Our target is a carrier domain-containing protein from Streptomyces, possibly just one domain of it.

Target sequence: MDTPQAAHDRDIAWRIGRQVRSLLAVPDALTDDELAWADLFDHGLTSKEALVLVAWLKDEFGVNVQPRVVWGDPYVAALTELVASGGNGR

Starting binder: SAREYARAIRRNLRESGRLHGELLAAIRSARNPEVREILILYADYAQDSVREYARRFRRAGSERALRRIAVKAEQLRRLSRRVLREMAAED

The structures here are computed, and every effect on binding is judged from a modelled interface rather than measured.

We begin with the binder mutant Glu4→Arg/Tyr42→Phe/Asp44→Gly/Arg82→Ala, and predicted affinity falls. Position 4, on helix 1, has no steady contact either way, and Phe42 rests on the target's Trp71 just as tyrosine does. But Gly44 gives up a salt bridge to target Arg68, and Ala82 loses both packing on target Phe41 and a salt bridge to target Asp42. Binder Glu34 and Ile38 also let go of target Lys48. Those losses probably explain the result, so the starting design remains the running best.

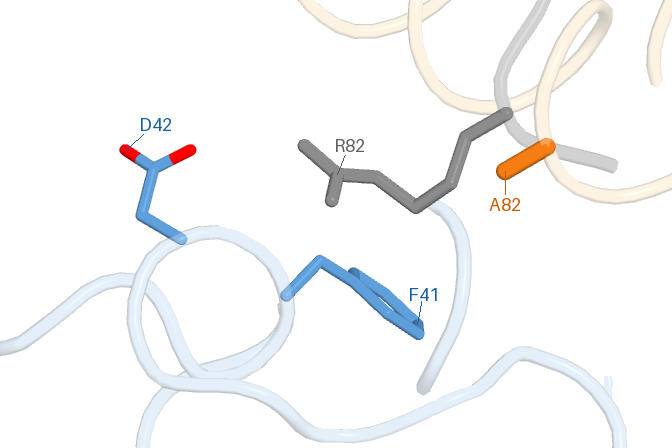
Arg82→Ala beside target Phe41 and Asp42, with the old side chain gray, the new one orange and target residues blue. Only one of the repeated predictions is pictured each time, with dashes for its possible hydrogen bonds; a bond that most other predictions lack is treated as absent in the text.

With Glu34→Leu/Ile38→Ala/Leu41→Ile/Gln75→Leu, predicted affinity decreases sharply, and the model cannot place the binder reliably. In the running best, these four positions reach the target's Lys48, Leu51, Trp71 and Tyr75. Shrinking Ile38 and reshaping Leu41 may spoil helix 2's hydrophobic fit, but we cannot single out an edit.

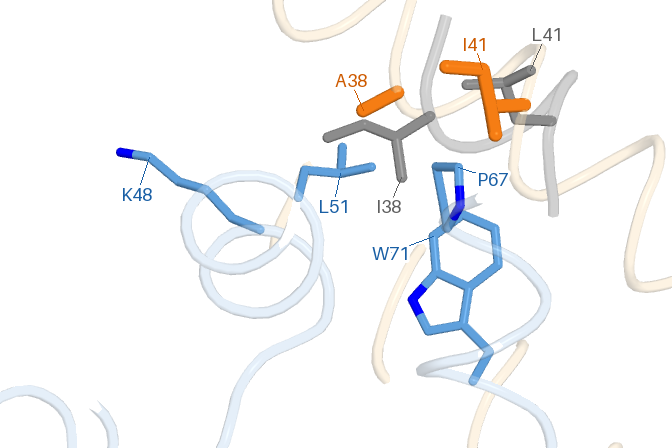
Ile38→Ala and Leu41→Ile with target Lys48, Leu51, Pro67 and Trp71.

Next comes Leu41→Trp/Tyr42→Arg/Tyr45→His/Glu86→Asp, which is expected to reduce affinity greatly. No dependable complex emerges. The original residues at 41, 42 and 45 all lie against target Trp71, so that ring is now offered more bulk, a charge and a smaller polar neighbor. On helix 3, aspartate may also be too short for Glu86's hydrogen bonds to target Ser47.

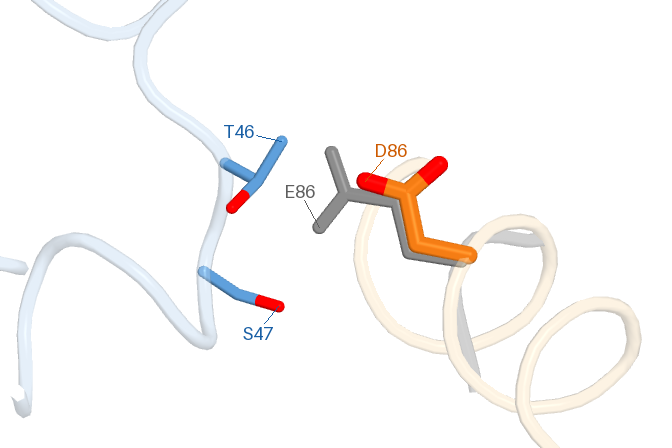
Glu86→Asp, laid onto the earlier design's pose, near target Thr46 and Ser47.

For Ile38→Val/Tyr42→His/Gln75→His/Leu79→Ile, predicted binding is essentially unchanged. Val38 keeps target Leu51 and exchanges Lys48 for Trp71, while binder Glu90 picks up packing on that lysine. His42 still meets Trp71, and Ile79 still covers target Phe41 and Trp71. His75 trades a hydrogen bond to target Tyr75 for one to the Trp71 backbone, and lies against target Gly72 and Pro74. These exchanges seem to balance, and we keep the starting design.

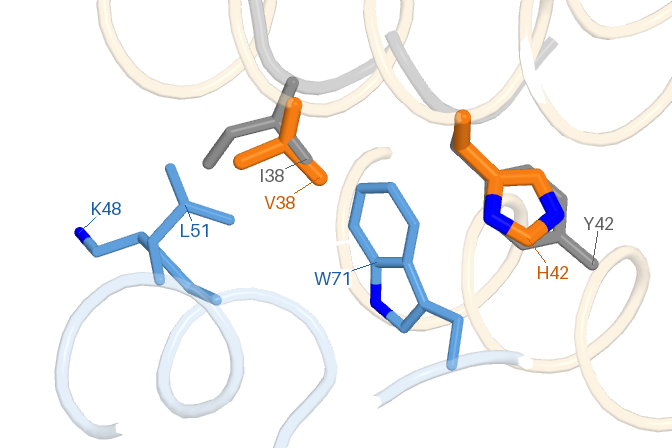
Ile38→Val and Tyr42→His with target Lys48, Leu51 and Trp71.

The double mutant Glu34→Phe/Asp44→Gly lowers predicted affinity. Helix 2 loses its salt bridges to the target's Lys48 and Arg68: Phe34 finds no lasting partner, and Gly44 only grazes the arginine. Binder Ile38 slips off Lys48 too. The likely problem is that these contacts go with nothing to replace them.

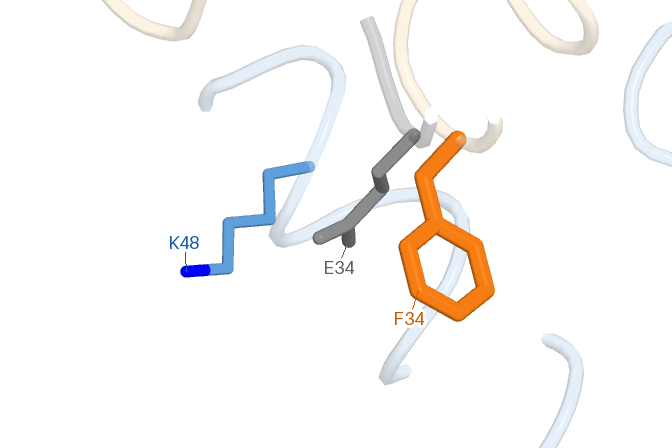
Glu34→Phe near target Lys48.

Now take Tyr42→Phe/Tyr45→Phe. Predicted affinity rises. Each edit removes only a hydroxyl, and the partners stay the same: Phe42 sits on target Trp71, and Phe45 on target Arg68, Trp71 and Gly72. The contacts alone don't explain the gain, though a hydroxyl is costly to bury without a hydrogen bond, so plain rings may suit this patch. Both edits go into the running best.

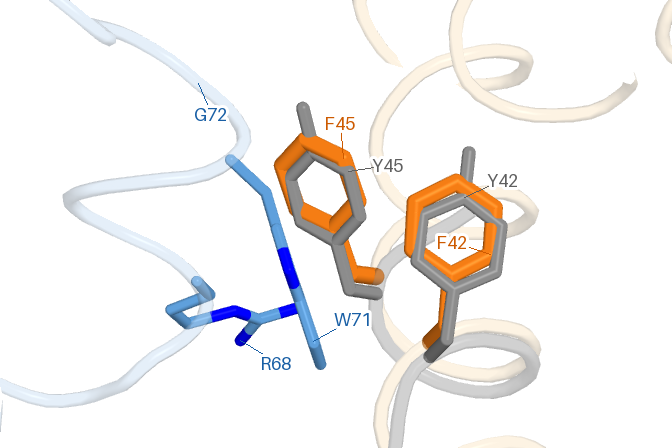
Tyr45→Phe and Tyr42→Phe with target Arg68, Trp71 and Gly72.

When we add Arg3→Pro/His20→Tyr/Glu34→Leu, predicted binding is improved. Positions 3 and 20, on helix 1, have no steady target contact before or after. Leu34 gives up the salt bridge to target Lys48 but still lies against it, as lysine's long hydrocarbon stem allows, and binder Glu90 gains packing there. So that bridge is dispensable in this setting, although the gain could also come indirectly from helix 1. We carry all three edits forward.

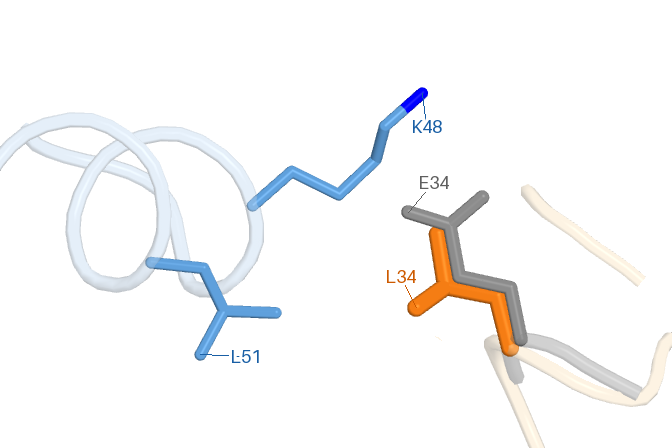
Glu34→Leu beside target Lys48 and Leu51.

Asp44→Gln/Leu79→Val produces a steep fall in predicted affinity. Neutral Gln44 loses the salt bridge to target Arg68. Over on helix 3, Leu79 spans target Phe41 and Trp71, whereas the shorter valine reaches only Phe41. Binder Glu90 also stops packing on target Lys48. A gap beside the tryptophan is a plausible cause, but the edits are not separated.

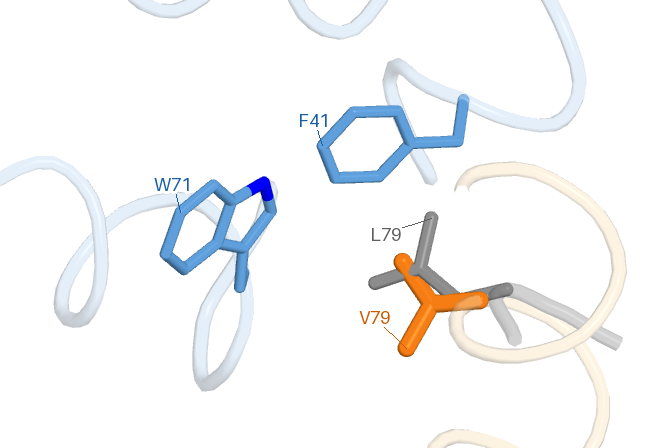
Leu79→Val with target Phe41 and Trp71.

The mutant Asp48→Gln/Arg78→Tyr/Glu86→Asn/Met87→Asn is expected to reduce affinity substantially, and its position on the target becomes uncertain. It removes the charges that pair binder Asp48 with target Arg68 and binder Arg78 with target Asp42. It also shortens Glu86, which holds the target's Thr46 and Ser47, and replaces Met87, which only brushes Ser47. Disturbing so many polar anchors together is probably too much.

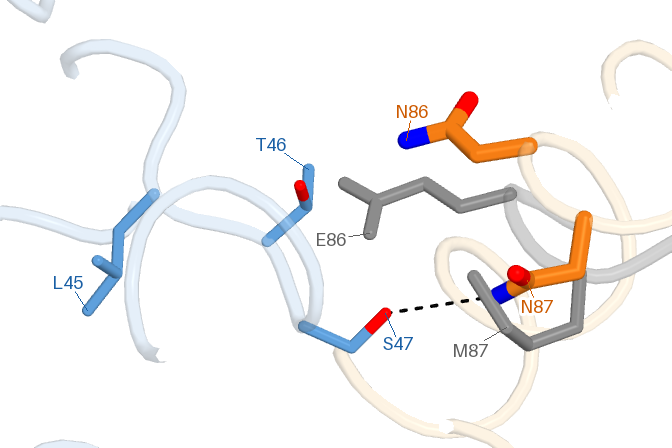
Glu86→Asn and Met87→Asn near target Leu45, Thr46 and Ser47.

With Asp44→Asn/Gln75→His/Glu86→Tyr, predicted binding is strongly reduced, and we have no trustworthy arrangement to inspect. His75 was tolerated in an earlier combination, so suspicion leans toward the other edits. Asn44 lacks the charge for target Arg68, and a bulky tyrosine is a poor mimic of the carboxylate that accepts hydrogen bonds from target Ser47.

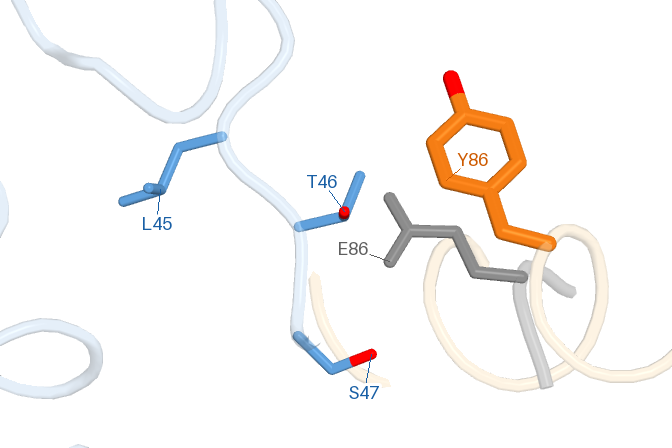
Glu86→Tyr near target Leu45, Thr46 and Ser47.

For Phe45→Tyr/Lys72→Glu/Gln75→Leu, predicted affinity falls a long way. Again the binder has no well-defined placement. Tyr45 merely restores a residue that docked in the starting design, which points us toward helix 3. Glu72 cannot donate lysine's hydrogen bond to the backbone of target Gly72, and it may be repelled by target Asp73. Leu75 likewise cannot hydrogen bond to target Tyr75.

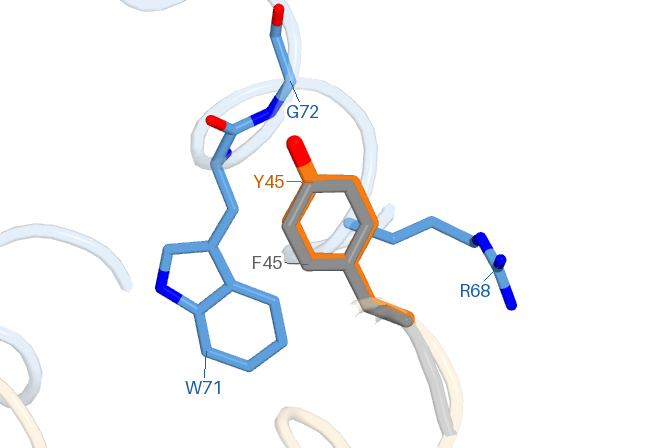
Phe45→Tyr, laid onto the earlier design's pose, with target Arg68, Trp71 and Gly72.

Then we have Arg82→Leu/Glu86→Ser, where predicted affinity decreases markedly. Leu82 leaves the target's Phe41 and Asp42 and just skims its Leu45. Ser86 loses the packing on target Thr46 and both hydrogen bonds to target Ser47, keeping only a faint touch. Binder Gln75 gains a hydrogen bond to target Asp39, evidently too little to compensate. This end of helix 3 seems to need long, polar side chains.

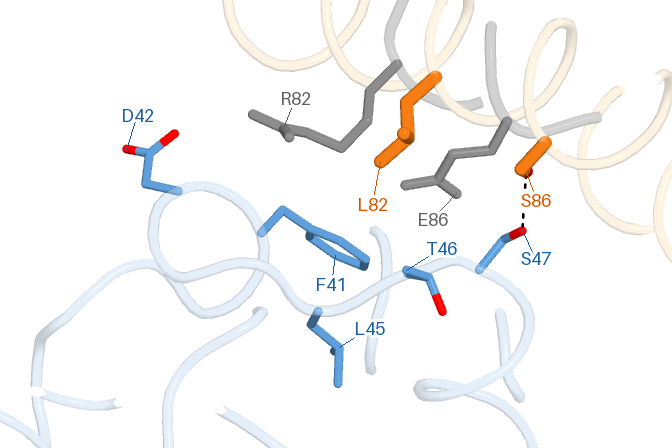
Glu86→Ser and Arg82→Leu with target Phe41, Asp42, Leu45, Thr46 and Ser47.

Leu34→Thr/Arg78→Glu/Arg82→Gln brings a large decrease in predicted affinity. Thr34 no longer rests on target Lys48. Both salt bridges to target Asp42 disappear, and Glu78 puts a negative charge right beside that aspartate. Gln82 finds a hydrogen bond to the backbone of target Leu45 but leaves Phe41. Turning attraction into repulsion probably accounts for part of the loss.

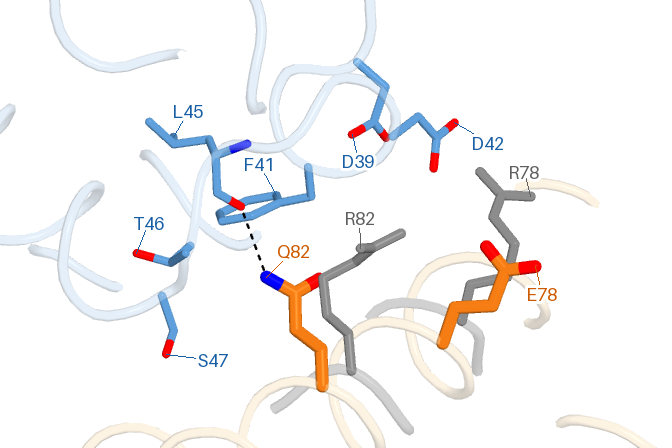
Arg82→Gln and Arg78→Glu with target Asp39, Phe41, Asp42, Leu45, Thr46 and Ser47.

Consider Leu41→Tyr/Asp44→Lys/Arg78→Met/Glu90→Leu. Predicted binding is greatly reduced, and the model settles on no convincing complex. Lys44 would bring a positive charge toward target Arg68, while Met78 and Leu90 cannot form the salt bridges to target Asp42 and Lys48. Tyr41 may also crowd target Trp71. Any of these could contribute.

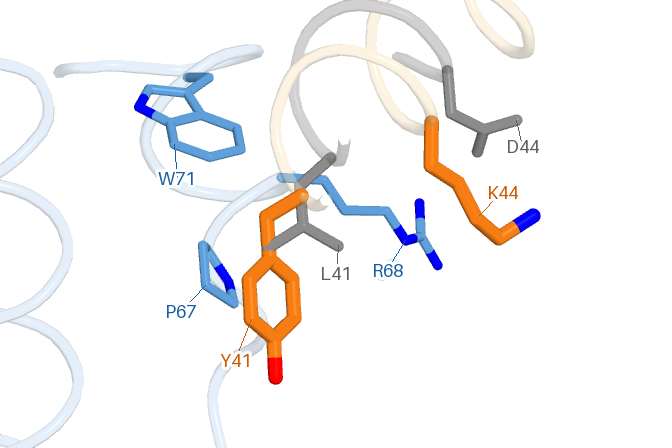
Leu41→Tyr and Asp44→Lys near target Pro67, Arg68 and Trp71.

The pair Ile38→Asn/Leu79→Lys is expected to reduce affinity severely, with the docking left in doubt. In the running best, Ile38 lies on target Leu51, and Leu79 on target Phe41 and Trp71. Burying an amide and a charge against those oily surfaces would mean stripping away their water for little return, a likely reason for the result.

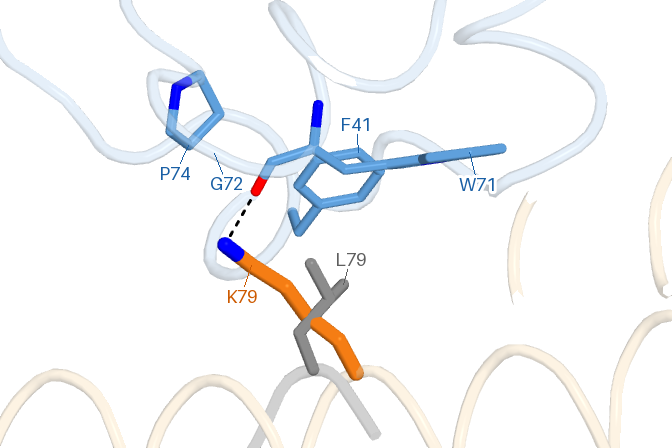
Leu79→Lys near target Phe41, Trp71, Gly72 and Pro74.

Under Leu41→Ala/Phe42→Ile/Glu86→Pro, predicted affinity falls sharply. The binding mode is unresolved, so we reason from the old contacts. Alanine and isoleucine offer target Trp71 less surface than leucine and phenylalanine do. Proline cannot make Glu86's side-chain hydrogen bonds to target Ser47, and it may distort the end of helix 3.

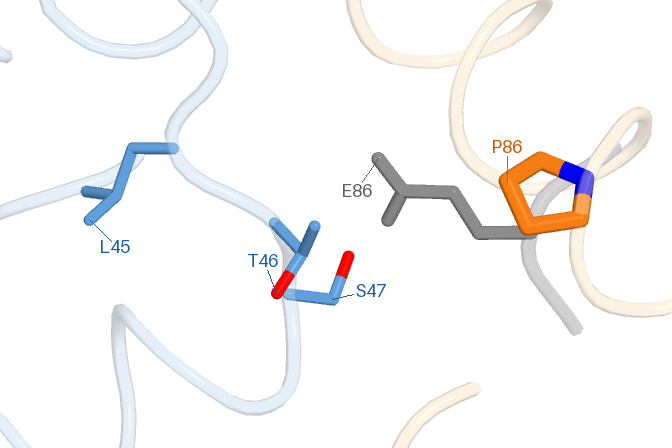
Glu86→Pro, laid onto the earlier design's pose, near target Leu45, Thr46 and Ser47.

With Gln75→Leu/Leu79→Val/Arg82→Lys, predicted affinity decreases. Leu75 swaps its hydrogen bond to target Tyr75 for packing on target Pro74. Lys82 stays on target Phe41 but trades the Asp42 salt bridge for a hydrogen bond to the target's Leu45 backbone. New salt bridges join binder Lys72 to target Asp73 and binder Arg78 to target Asp39, yet they don't make up the difference. Notice that Val79 again misses target Trp71, which supports the idea that it is too short.

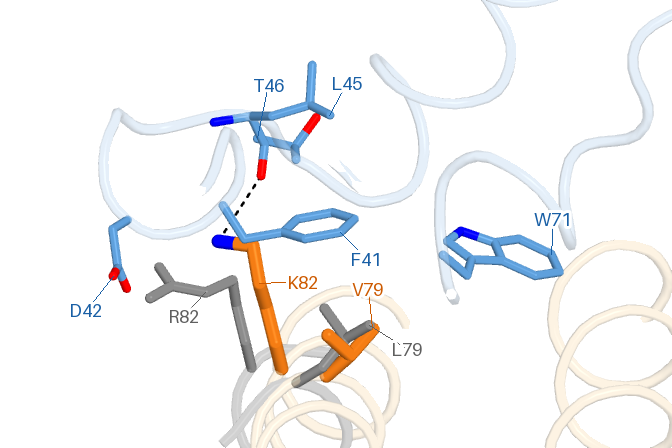
Arg82→Lys and Leu79→Val with target Phe41, Asp42, Leu45, Thr46 and Trp71.

Turning to Gln47→Arg/Arg51→Ala/Val83→Thr/Arg85→Ala, predicted affinity increases. Binder positions 47, 51 and 85 make no steady target contact in either form. Val83 only grazes target Ser47, whereas threonine, similar in shape but carrying a hydroxyl, nestles against it and forms a hydrogen bond. Binder Ile38 regains target Lys48, and binder Gln75 bonds to target Asp39. Meanwhile the binder's Asp44 and Arg82 lose their salt bridges, and its Glu90 loses packing on Lys48, so those contacts are not essential here. Thr83 is the most direct explanation, though it is never tested alone. This mutant becomes the running best.

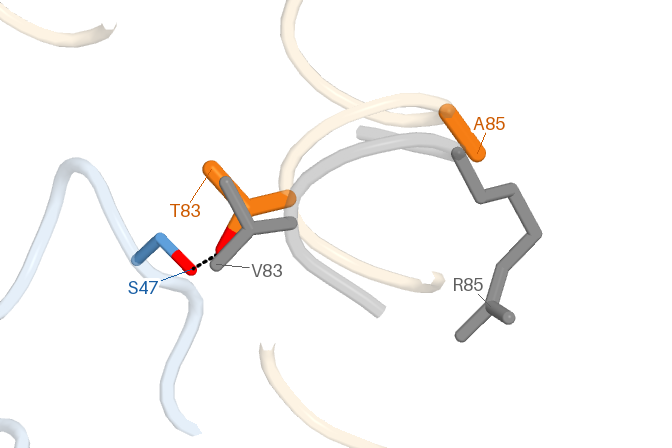
Val83→Thr and Arg85→Ala with target Ser47.

For Lys72→Arg/Leu79→Met, predicted binding is reduced. Arg72 keeps the hydrogen bond to the backbone of target Gly72 and adds a salt bridge to target Asp73, while Met79 still covers target Phe41 and Trp71. The contacts don't explain the decline. Flexible methionine may fit less snugly than leucine, but either edit could be responsible, and we keep neither.

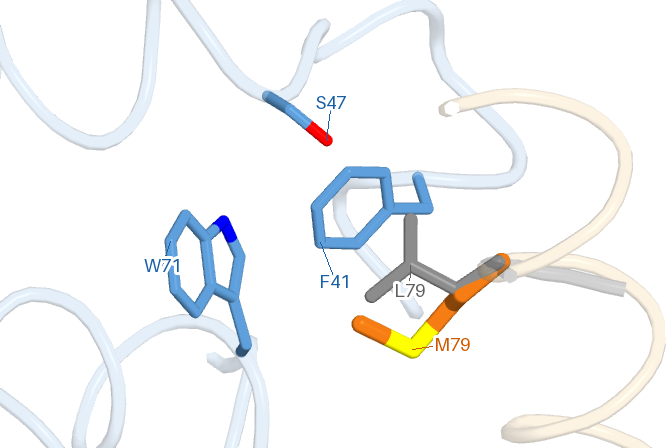
Leu79→Met with target Phe41, Ser47 and Trp71.

The best design overall therefore carries Arg3→Pro/His20→Tyr/Glu34→Leu/Tyr42→Phe/Tyr45→Phe/Gln47→Arg/Arg51→Ala/Val83→Thr/Arg85→Ala. Its predicted affinity is far above that of the start, and its interface is modelled with confidence.

Final binder: SAPEYARAIRRNLRESGRLYGELLAAIRSARNPLVREILILFADFARDSVAEYARRFRRAGSERALRRIAVKAEQLRRLSRRTLAEMAAED

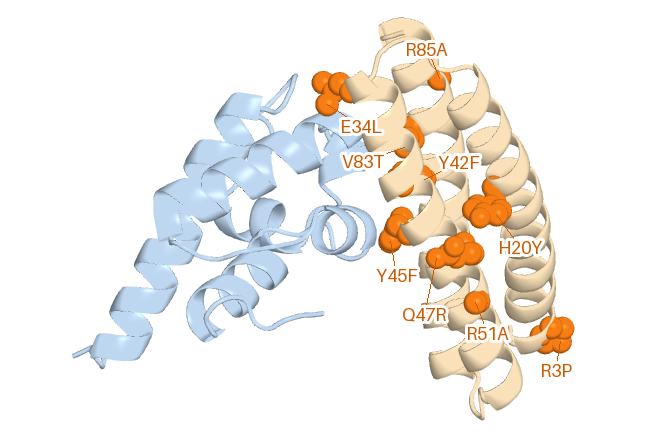
The whole final complex, with the target pale blue, the binder pale orange and side chains that differ from the start as orange spheres.

So what does this target want? The predictions favor a hydrophobic center around its Trp71, supplied by binder Leu41, Phe42, Phe45 and Leu79, with phenylalanine preferred to tyrosine when 42 and 45 change together. Position 79 should reach both target Phe41 and Trp71, as leucine and isoleucine do, and position 38 should offer a branched hydrocarbon to target Leu51.

Around that center, the predictions favor matched charges: binder Asp48 for target Arg68, binder Arg78 for target Asp42, and binder Glu90 for target Lys48. They also favor hydrogen bonds along helix 3, from Lys72 to the target's Gly72 backbone, Gln75 to its Asp39 and Tyr75, Arg82 to its Phe41 backbone, and Thr83 and Glu86 to its Ser47. The salt bridges from binder positions 34, 44 and 82 look negotiable.

On the same computed evidence, mostly from combined edits, avoid shrinking the central hydrophobic side chains or giving them a charge, placing an acid beside target Asp42, and replacing binder Glu86. And don't assume that one more salt bridge will raise predicted affinity.